# Self-Study: A Helical Binder for a Ferritin-Like Domain

The binder covers a patch of helices on its target, a ferritin-like domain-containing protein from Eubacteriales. The binder is a minibinder of 71 residues. Every structure here, and every rise, fall or tie in binding, is calculated rather than measured.

Target sequence: MDREKLISKLNWFFNLELNQVDLYTSQSRHSRDPYVKIAFERIAYIEQQHVDNIADKIKELGGKPSKIGDVLAPILGGAAGTVISAAGLSNVLRANILIEKKAMKDYKALIHSLKRTYGDIELVRLLQNNLFDEDLHTAWFQRKLASIKNK

Starting binder sequence: MKKEFKKEFRKRFRKLYGEDGSFPDINKLSDEEFDKALDNDEPLSKLGENSEIFKKAKETYNMFLEFIKEE

Predicted complex (target, then binder):
Amino acid sequence: MDREKLISKLNWFFNLELNQVDLYTSQSRHSRDPYVKIAFERIAYIEQQHVDNIADKIKELGGKPSKIGDVLAPILGGAAGTVISAAGLSNVLRANILIEKKAMKDYKALIHSLKRTYGDIELVRLLQNNLFDEDLHTAWFQRKLASIKNK
Amino acid sequence: MKKEFKKEFRKRFRKLYGEDGSFPDINKLSDEEFDKALDNDEPLSKLGENSEIFKKAKETYNMFLEFIKEE
């Protein structure tokens, strides 16, 4: 994969992860349940680590991380993304699951592409770690959503 | 539960890293050994050069422990 194309793909993830930090931080701030509030805060912290590590890799490749705007709205079907923090917890969790699953799909695609080209093994491992974190976030959101429906 | 979450963590870690051959050494740990490594800093020697991958995943696991008790 060409260096500039790789930087462009990493910048997509930089923006996705940064948008996730902002979203989950806002959800934490608006949550009235103290355990849910802490969960969103911790998940946002993990996403911030992803942001920082991707930014560092972009710089290592000779690029510069750059903001390209809201990348969550297309994933959520437009207007739904603009009110997620004010929505009820069930709708918040459903939106988060969609976002996390999109992130997982895109990470899997990039990892697969890099393995085929014998790319940077350190980068592949970074992306695999981010993918695993998204999988755990998805699992927690899904389990929490199920627990609300059973009450 | 922490016990149920630990089982889910193990299942997902093995599925993600084991199924596509990225971390074949993960199968060298029994469920008990995996869970002990998750709770302590041992025994990671069986993971070899892939111990860093497990260590990073364990950081995420520990952060989840702060809020999984609600379930």

The covered patch mixes greasy and charged ground. The target's F132, L136 and W140 offer hydrophobic surface, with Y45 and I46 nearby. Around them sit positive residues (R42, K115, R125, R143) and negative ones (D133, D135). The binder meets this patch with helix 1 and helix 4. The starting design is the first baseline, and each step is compared with the baseline of its moment.

## Step 1: N50Y, T60F, E70K

Q: In the binder, loop residue N50 only grazes the target's R125, helix 4's T60 hydrogen-bonds to D133 and lies against L136, and loop residue E70 has no lasting contact. What does this triple substitution do?

A: Computed binding goes down sharply, and the baseline stays. The model gives no trustworthy placement for the variant, so its new contacts are unknown. Phenylalanine's side chain cannot hydrogen-bond to D133, which may contribute, but the three changes cannot be separated.

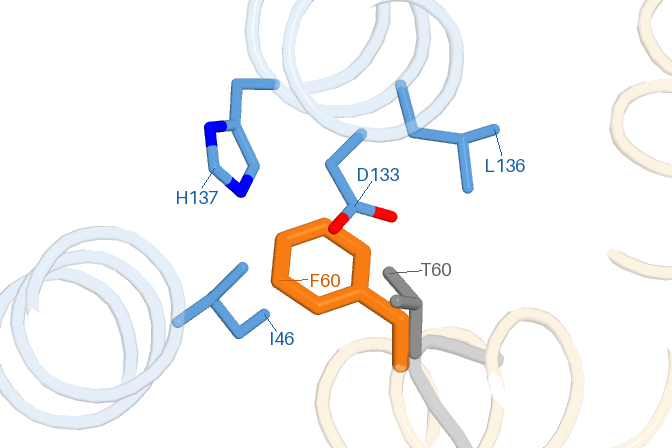
Close-up of T60F laid onto the earlier design's pose, with the old side chain gray, the new one orange, and target residues I46, D133, L136 and H137 blue. Only one of the repeated predictions is pictured each time, with dashes for its possible hydrogen bonds; the text follows the consensus of the predictions, so the two can differ.

## Step 2: A57V, E70I, E71K

Q: A57, on helix 4, rests against the target's F132. E70 and E71, near the binder's end, hold nothing steadily. What follows when all three change?

A: This is expected to hurt badly, so the baseline is kept. No reliable pose emerges. Valine is bulkier than alanine and may crowd the spot facing F132, though the other two substitutions could share the blame.

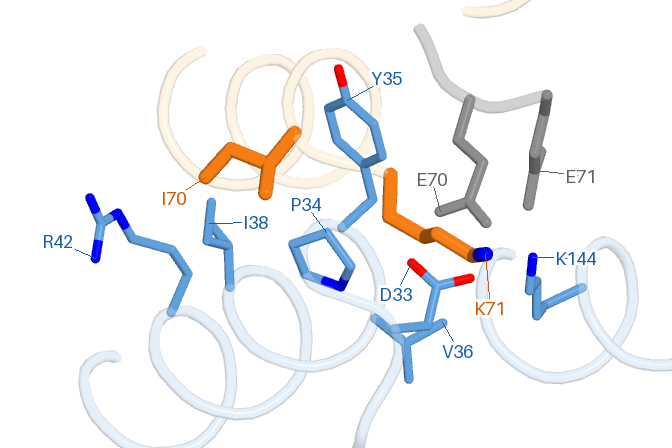
Close-up of E70I and E71K laid onto the earlier design's pose, with target residues D33, P34, Y35, V36, I38, R42 and K144.

## Step 3: D20F

Q: D20, on helix 1, forms a salt bridge with the target's K115. What if a phenylalanine replaces it?

A: Computed binding goes down, and D20 remains in the baseline. The variant's pose is too uncertain to read contacts from. The likely reason is charge: phenylalanine has none to offer K115.

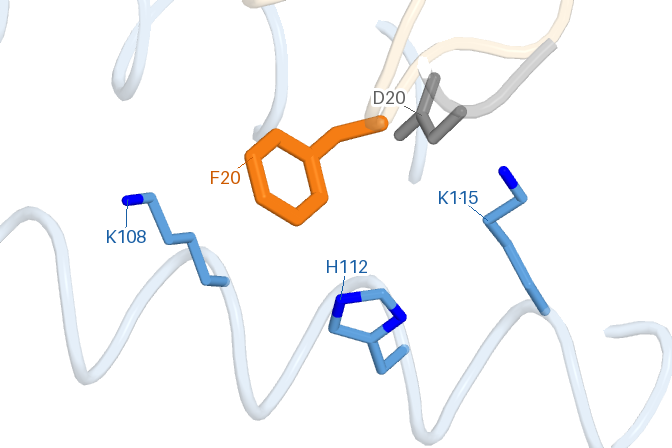
Close-up of D20F with target residues K108, H112 and K115.

## Step 4: Y17V

Q: Y17, on helix 1, hydrogen-bonds to the backbone of the target's Q128 and lies against Q128 and F132. Can valine stand in?

A: It is expected to hurt, and the baseline does not change. Again the pose is not dependable. Valine is smaller and has neither the ring nor the hydroxyl of tyrosine, so it probably cannot replace both kinds of contact.

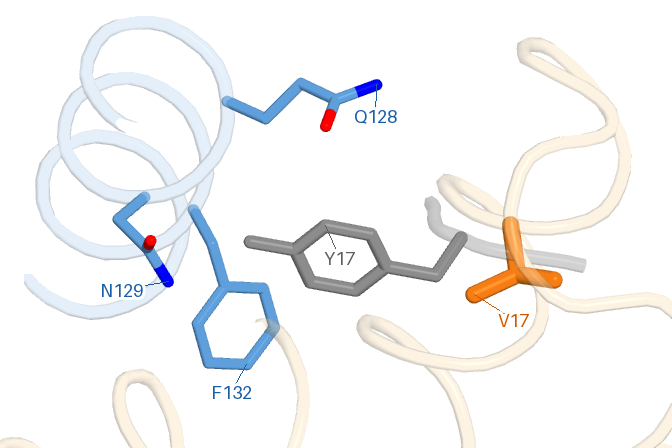
Close-up of Y17V with target residues Q128, N129 and F132.

## Step 5: E70N

Q: E70 has no steady partner on the target. Does swapping it alone for asparagine matter?

A: Computed binding goes down, so E70 stays. N70 finds no partner either, but the pose shifts: T60 no longer rests against the target's D133, nor K69 against Y35. Why this residue should cause that is not clear from the contacts.

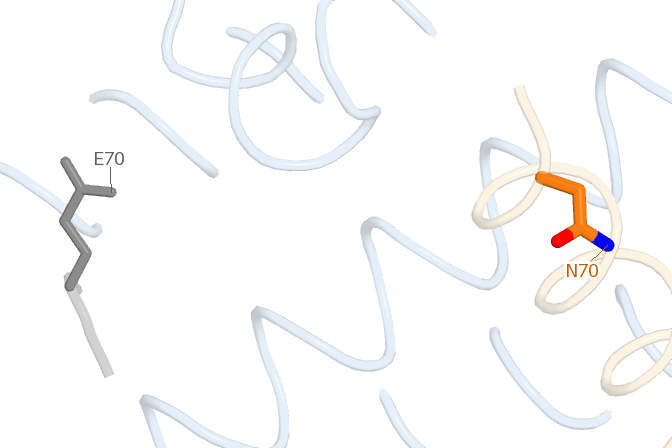
Close-up of E70N, with the old binder laid onto the new pose and no target residue close enough to be drawn.

## Step 6: I53E, A57L, F67I

Q: Three helix 4 residues change together. I53 lies against the target's R125, A57 against F132, and F67 against A39, R42, I43 and W140. What is the result?

A: Computed binding drops a long way, and the baseline holds. With no confident placement, the new contacts cannot be described. Isoleucine lacks the aromatic ring of F67, a plausible loss, but nothing here isolates it from the other two.

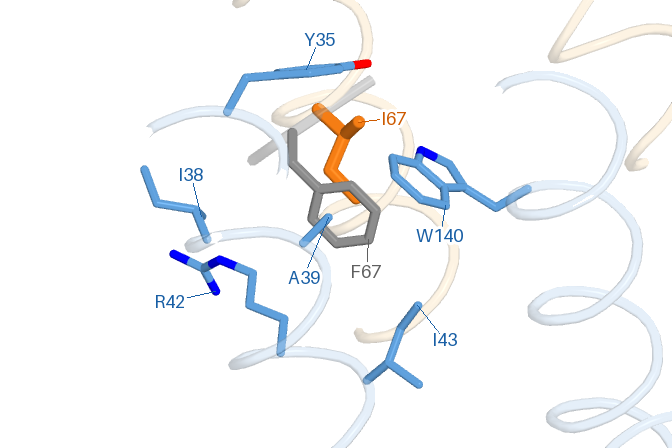
Close-up of F67I with target residues Y35, I38, A39, R42, I43 and W140.

## Step 7: E4W

Q: E4, near the start of helix 1, makes a salt bridge with the target's R143. What happens if tryptophan takes its place?

A: Computed binding goes up by a large margin, and E4W becomes part of the new baseline. W4 lies against A139 and R143, while the binder's M1 gains contact with R143 and F5 with L136. The broad aromatic surface probably more than repays the lost salt bridge.

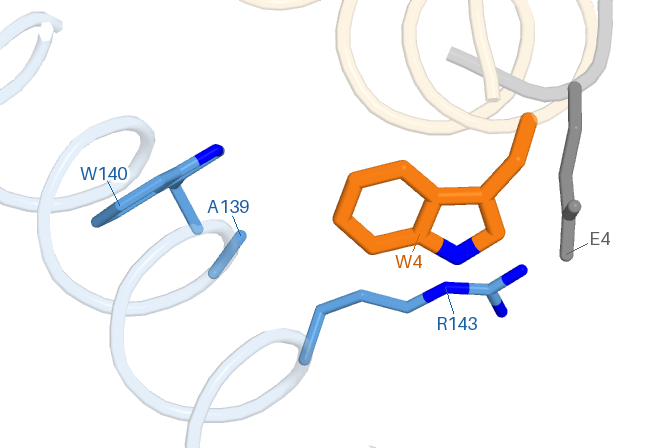
Close-up of E4W with target residues A139, W140 and R143.

## Step 8: F64M, I68K, E70V

Q: Helix 4's F64 rests against the target's L136, H137 and W140. I68 touches W140, and E70 touches nothing steadily. How does this trio fare?

A: Computed binding stays about level, so the baseline is retained. M64 keeps all of F64's contacts, K68 only skims Y35, and V70 reaches P34. M1 trades R143 for W140. Methionine is also hydrophobic, which may be why it serves there, but the tie belongs to the whole trio.

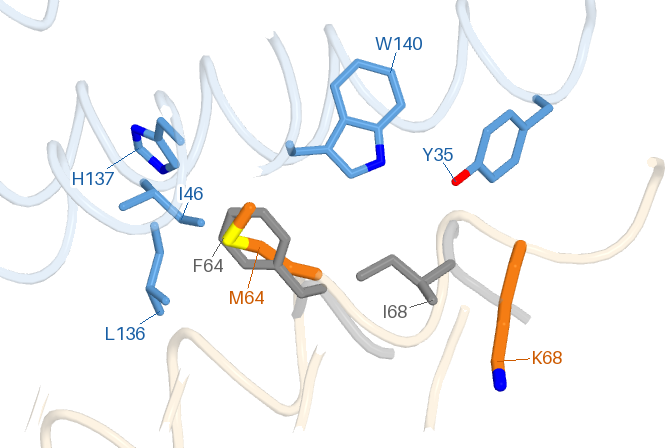
Close-up of F64M and I68K with target residues Y35, I46, L136, H137 and W140.

## Step 9: F5Y, D20W, T60F

Q: F5 lies against the target's L136. D20 pairs with K115 and hydrogen-bonds to Q128, and T60 hydrogen-bonds to D133. What does replacing all three with aromatics do?

A: It is expected to hurt severely, and the baseline remains. Y5 gains W140 and a hydrogen bond to the backbone of L136. W20 rests on I111, and F60 on I46 and Q49. Elsewhere, E66 loses its salt bridge with R42 and F67 its contact with W140. The aromatics probably cannot make up for the lost polar and charged pairings, though no single change can be blamed.

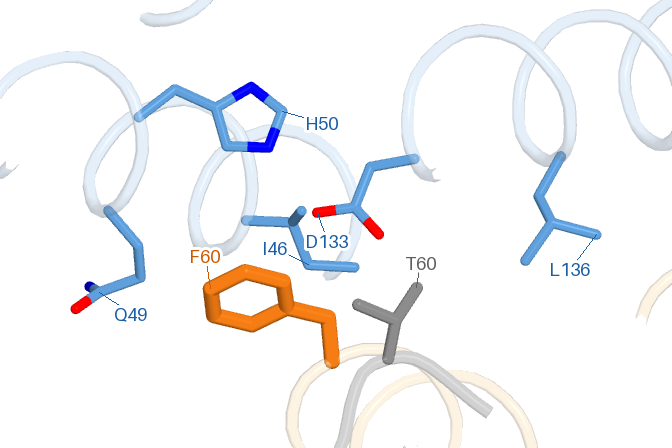
Close-up of T60F with target residues I46, Q49, H50, D133 and L136.

## Step 10: E70D

Q: E70 still has no steady contact. What if it becomes aspartate?

A: Computed binding hardly moves, and E70 is kept. D70 also touches nothing steadily. The substitution preserves the negative charge, so little changes chemically.

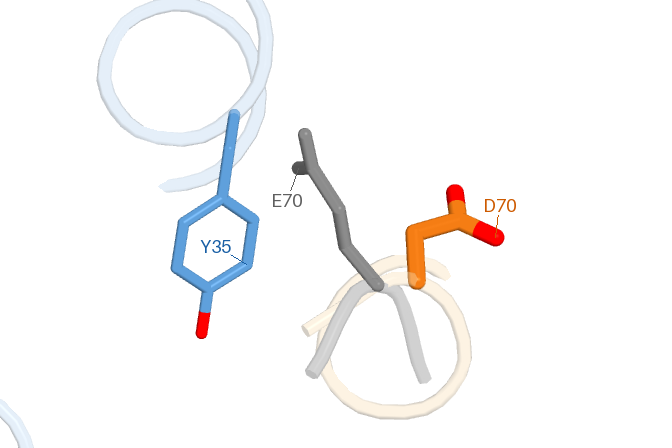
Close-up of E70D with target residue Y35.

## Step 11: F13M, Y17L, D20M

Q: All three sit on helix 1. F13 lies against the target's F132, Y17 against Q128 with a hydrogen bond to the backbone of N129, and D20 pairs with K115 and Q128. What do these substitutions do?

A: Computed binding goes down, and the baseline stands. M13 still meets F132, but L17 has no steady contact. M20 touches I111 and keeps only a bond from its own backbone to K115. S22 loses its hydrogen bonds to K115 and Q128, while E71 gains a salt bridge with R143. Lost polar pairing is the likely theme, with the shares unknown.

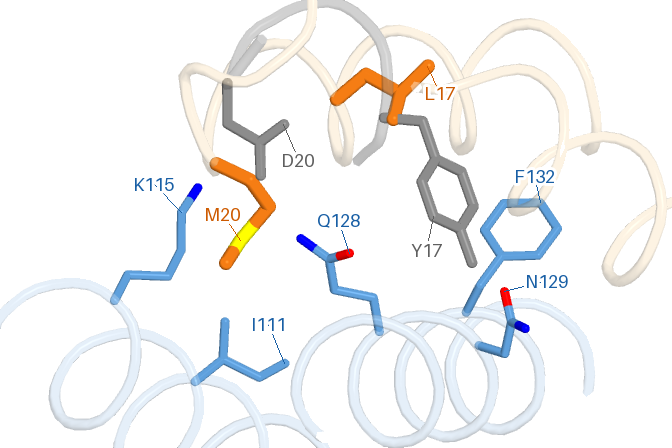
Close-up of D20M and Y17L with target residues I111, K115, Q128, N129 and F132.

## Step 12: A57F, T60I, E70R

Q: A57 meets the target's F132, T60 hydrogen-bonds to D133, and E70 is unengaged. What if they become larger, greasy and positive, respectively?

A: The combination is expected to hurt greatly, so it is not carried forward. F57 touches N129 and F132, I60 moves to I46, and R70 forms a salt bridge with D33 and meets Y35. S22 loses both its hydrogen bonds. The new salt bridge evidently does not rescue the set; isoleucine's inability to hydrogen-bond with D133 may be part of the cost.

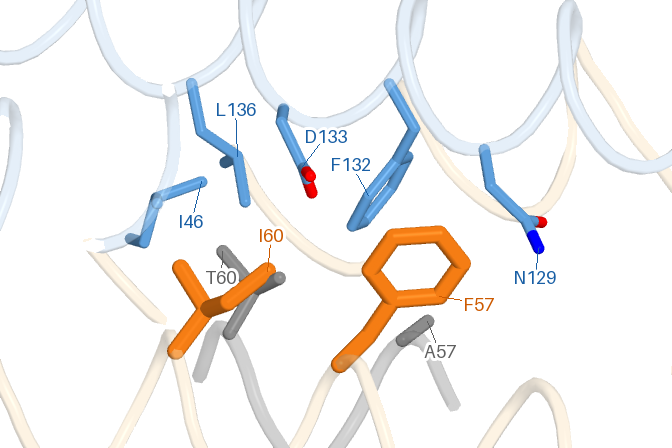
Close-up of T60I and A57F with target residues I46, N129, F132, D133 and L136.

## Step 13: Y17K

Q: Y17 rests against the target's Q128 and bonds to the backbone of N129. Can a long, charged lysine do the job?

A: Computed binding goes down sharply, and Y17 stays. K17 merely brushes Q128, and S22 loses its bond to K115. Lysine has length but no aromatic ring, which probably explains the weak contact.

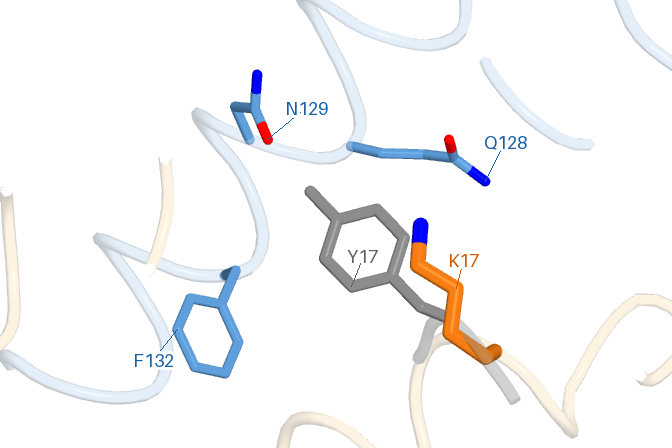
Close-up of Y17K with target residues Q128, N129 and F132.

## Step 14: E71V

Q: E71, the last residue, has no steady contact. Does valine change anything?

A: The prediction is essentially a tie, so the baseline is unchanged. V71 finds no steady contact either, in keeping with a position that contributes little.

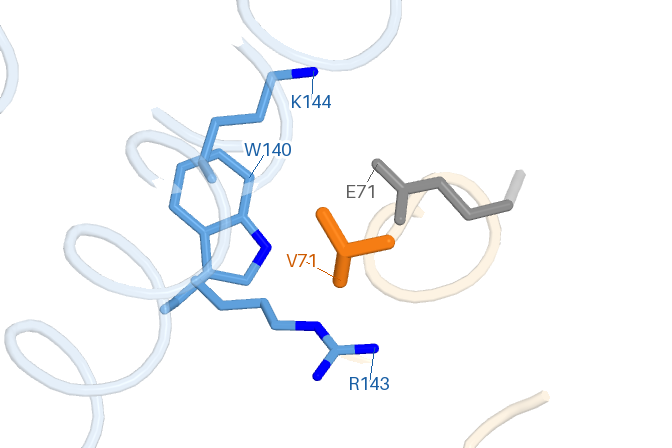
Close-up of E71V, with the old binder laid onto the new pose and target residues W140, R143 and K144.

## Step 15: E66D

Q: E66, on helix 4, makes a salt bridge with the target's R42. Will the shorter aspartate do?

A: Computed binding is about the same, and E66 is retained. D66 keeps the salt bridge, presumably because it carries the same negative charge.

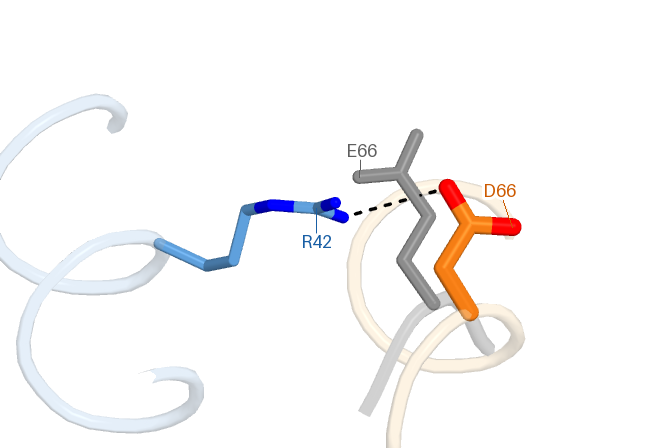
Close-up of E66D with target residue R42.

## Step 16: S22T, K56R, M63F

Q: S22, in a loop, hydrogen-bonds to the target's K115 and Q128. On helix 4, K56 rests against N129, and M63 against Y45 and I46. What do the three substitutions do together?

A: Computed binding goes up, and all three join the new baseline. T22 keeps both bonds. R56 adds a salt bridge with D133, and F63 adds contact with R42, including a bond from its own backbone. W4 swaps A139 for W140. The extra charge pairing and aromatic surface are likely helpers, but the gain belongs to the set.

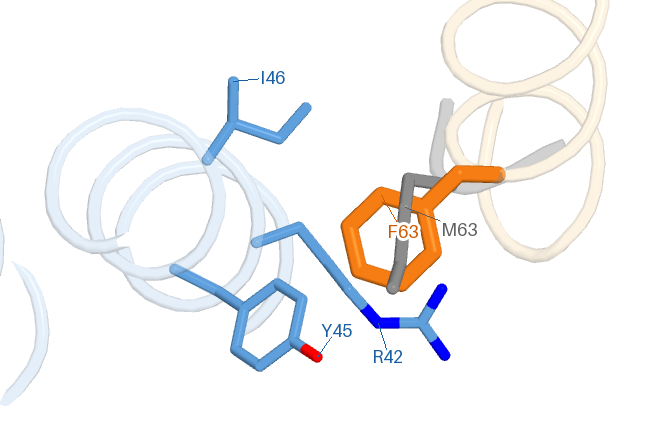
Close-up of M63F with target residues R42, Y45 and I46.

## Step 17: F13Y, E52S, R56E

Q: F13 lies against the target's F132, E52 has no steady contact, and R56 pairs with D133 while resting against N129. What if all three change?

A: Computed binding goes down, and the baseline survives. Y13 still meets F132, S52 stays unengaged, and E56 just grazes N129. R12 also loses a hydrogen bond to Q142. Glutamate shares D133's negative charge, so repulsion is a likely factor, though not an isolated one.

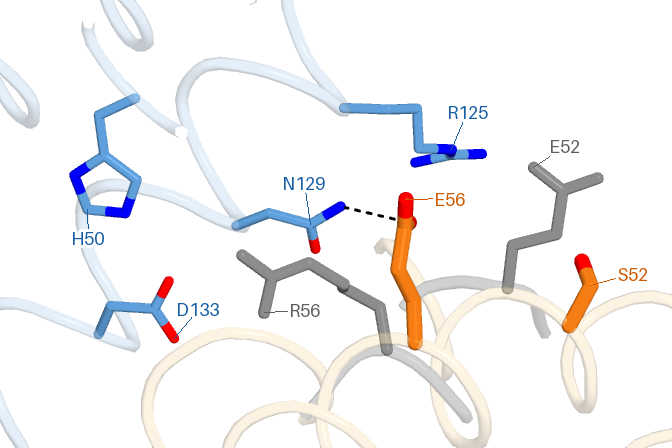
Close-up of R56E and E52S with target residues H50, R125, N129 and D133.

## Step 18: F13Y, Y61F, K69F

Q: F13 meets the target's F132, Y61 skims L136, and K69 lies against Y35, with its backbone hydrogen-bonded there. What follows from this trio?

A: It is expected to hurt, and the baseline is kept. Y13 and F61 touch what their predecessors did, but F69 loses Y35 altogether. W4 returns from W140 to A139, and R12 loses its bond to Q142. The lost Y35 contact may matter, but the three effects are entangled.

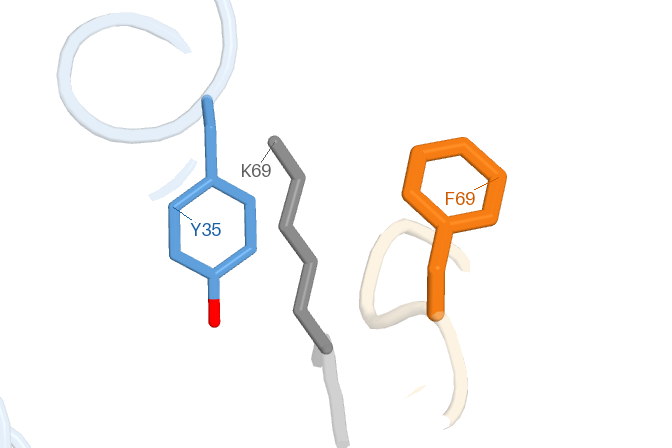
Close-up of K69F with target residue Y35.

## The Final Design

The best design overall is the baseline set at Step 16. It carries E4W, S22T, K56R and M63F, and its computed binding is far above the start's.

Final binder sequence: MKKWFKKEFRKRFRKLYGEDGTFPDINKLSDEEFDKALDNDEPLSKLGENSEIFKRAKETYNFFLEFIKEE

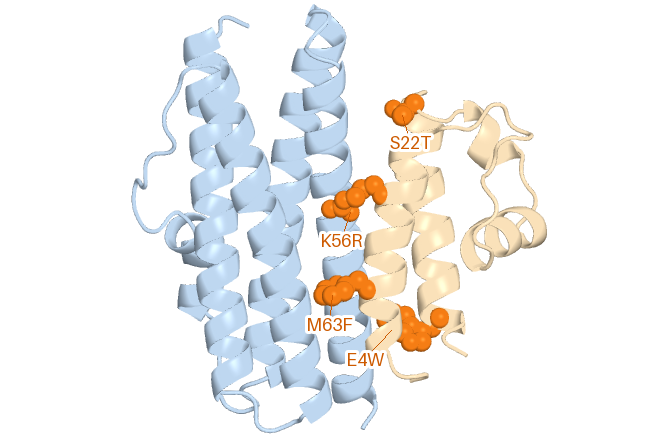
The whole final complex, with the target pale blue, the binder pale orange, and the side chains that differ from the start shown as orange spheres.

## What This Target Wants from a Binder

On helix 1, the predictions favor a broad aromatic at position 4, beside the target's W140 and R143; this is the clearest gain. Position 17 wants tyrosine: valine and lysine each hurt alone. Position 20 wants a negative charge for K115, since phenylalanine alone hurts and other uncharged replacements fall within losing sets.

On helix 4, position 66 needs a negative charge for R42, and either acid serves. Arginine at 56, facing D133, and phenylalanine at 63, near Y45 and I46, look favorable, but they arrived together with threonine at 22. Keeping a small residue at 57 and threonine at 60 is the cautious choice: every set with a larger residue at 57 or a hydrophobic one at 60 does far worse, though neither position is tested alone.

At the binder's end, position 71 tolerates valine. Position 70 accepts aspartate but not asparagine, for reasons the contacts leave open. What to avoid, then, is trading charged or hydrogen-bonding partners for grease, placing a negative charge near D133, and assuming that a new contact means better predicted binding.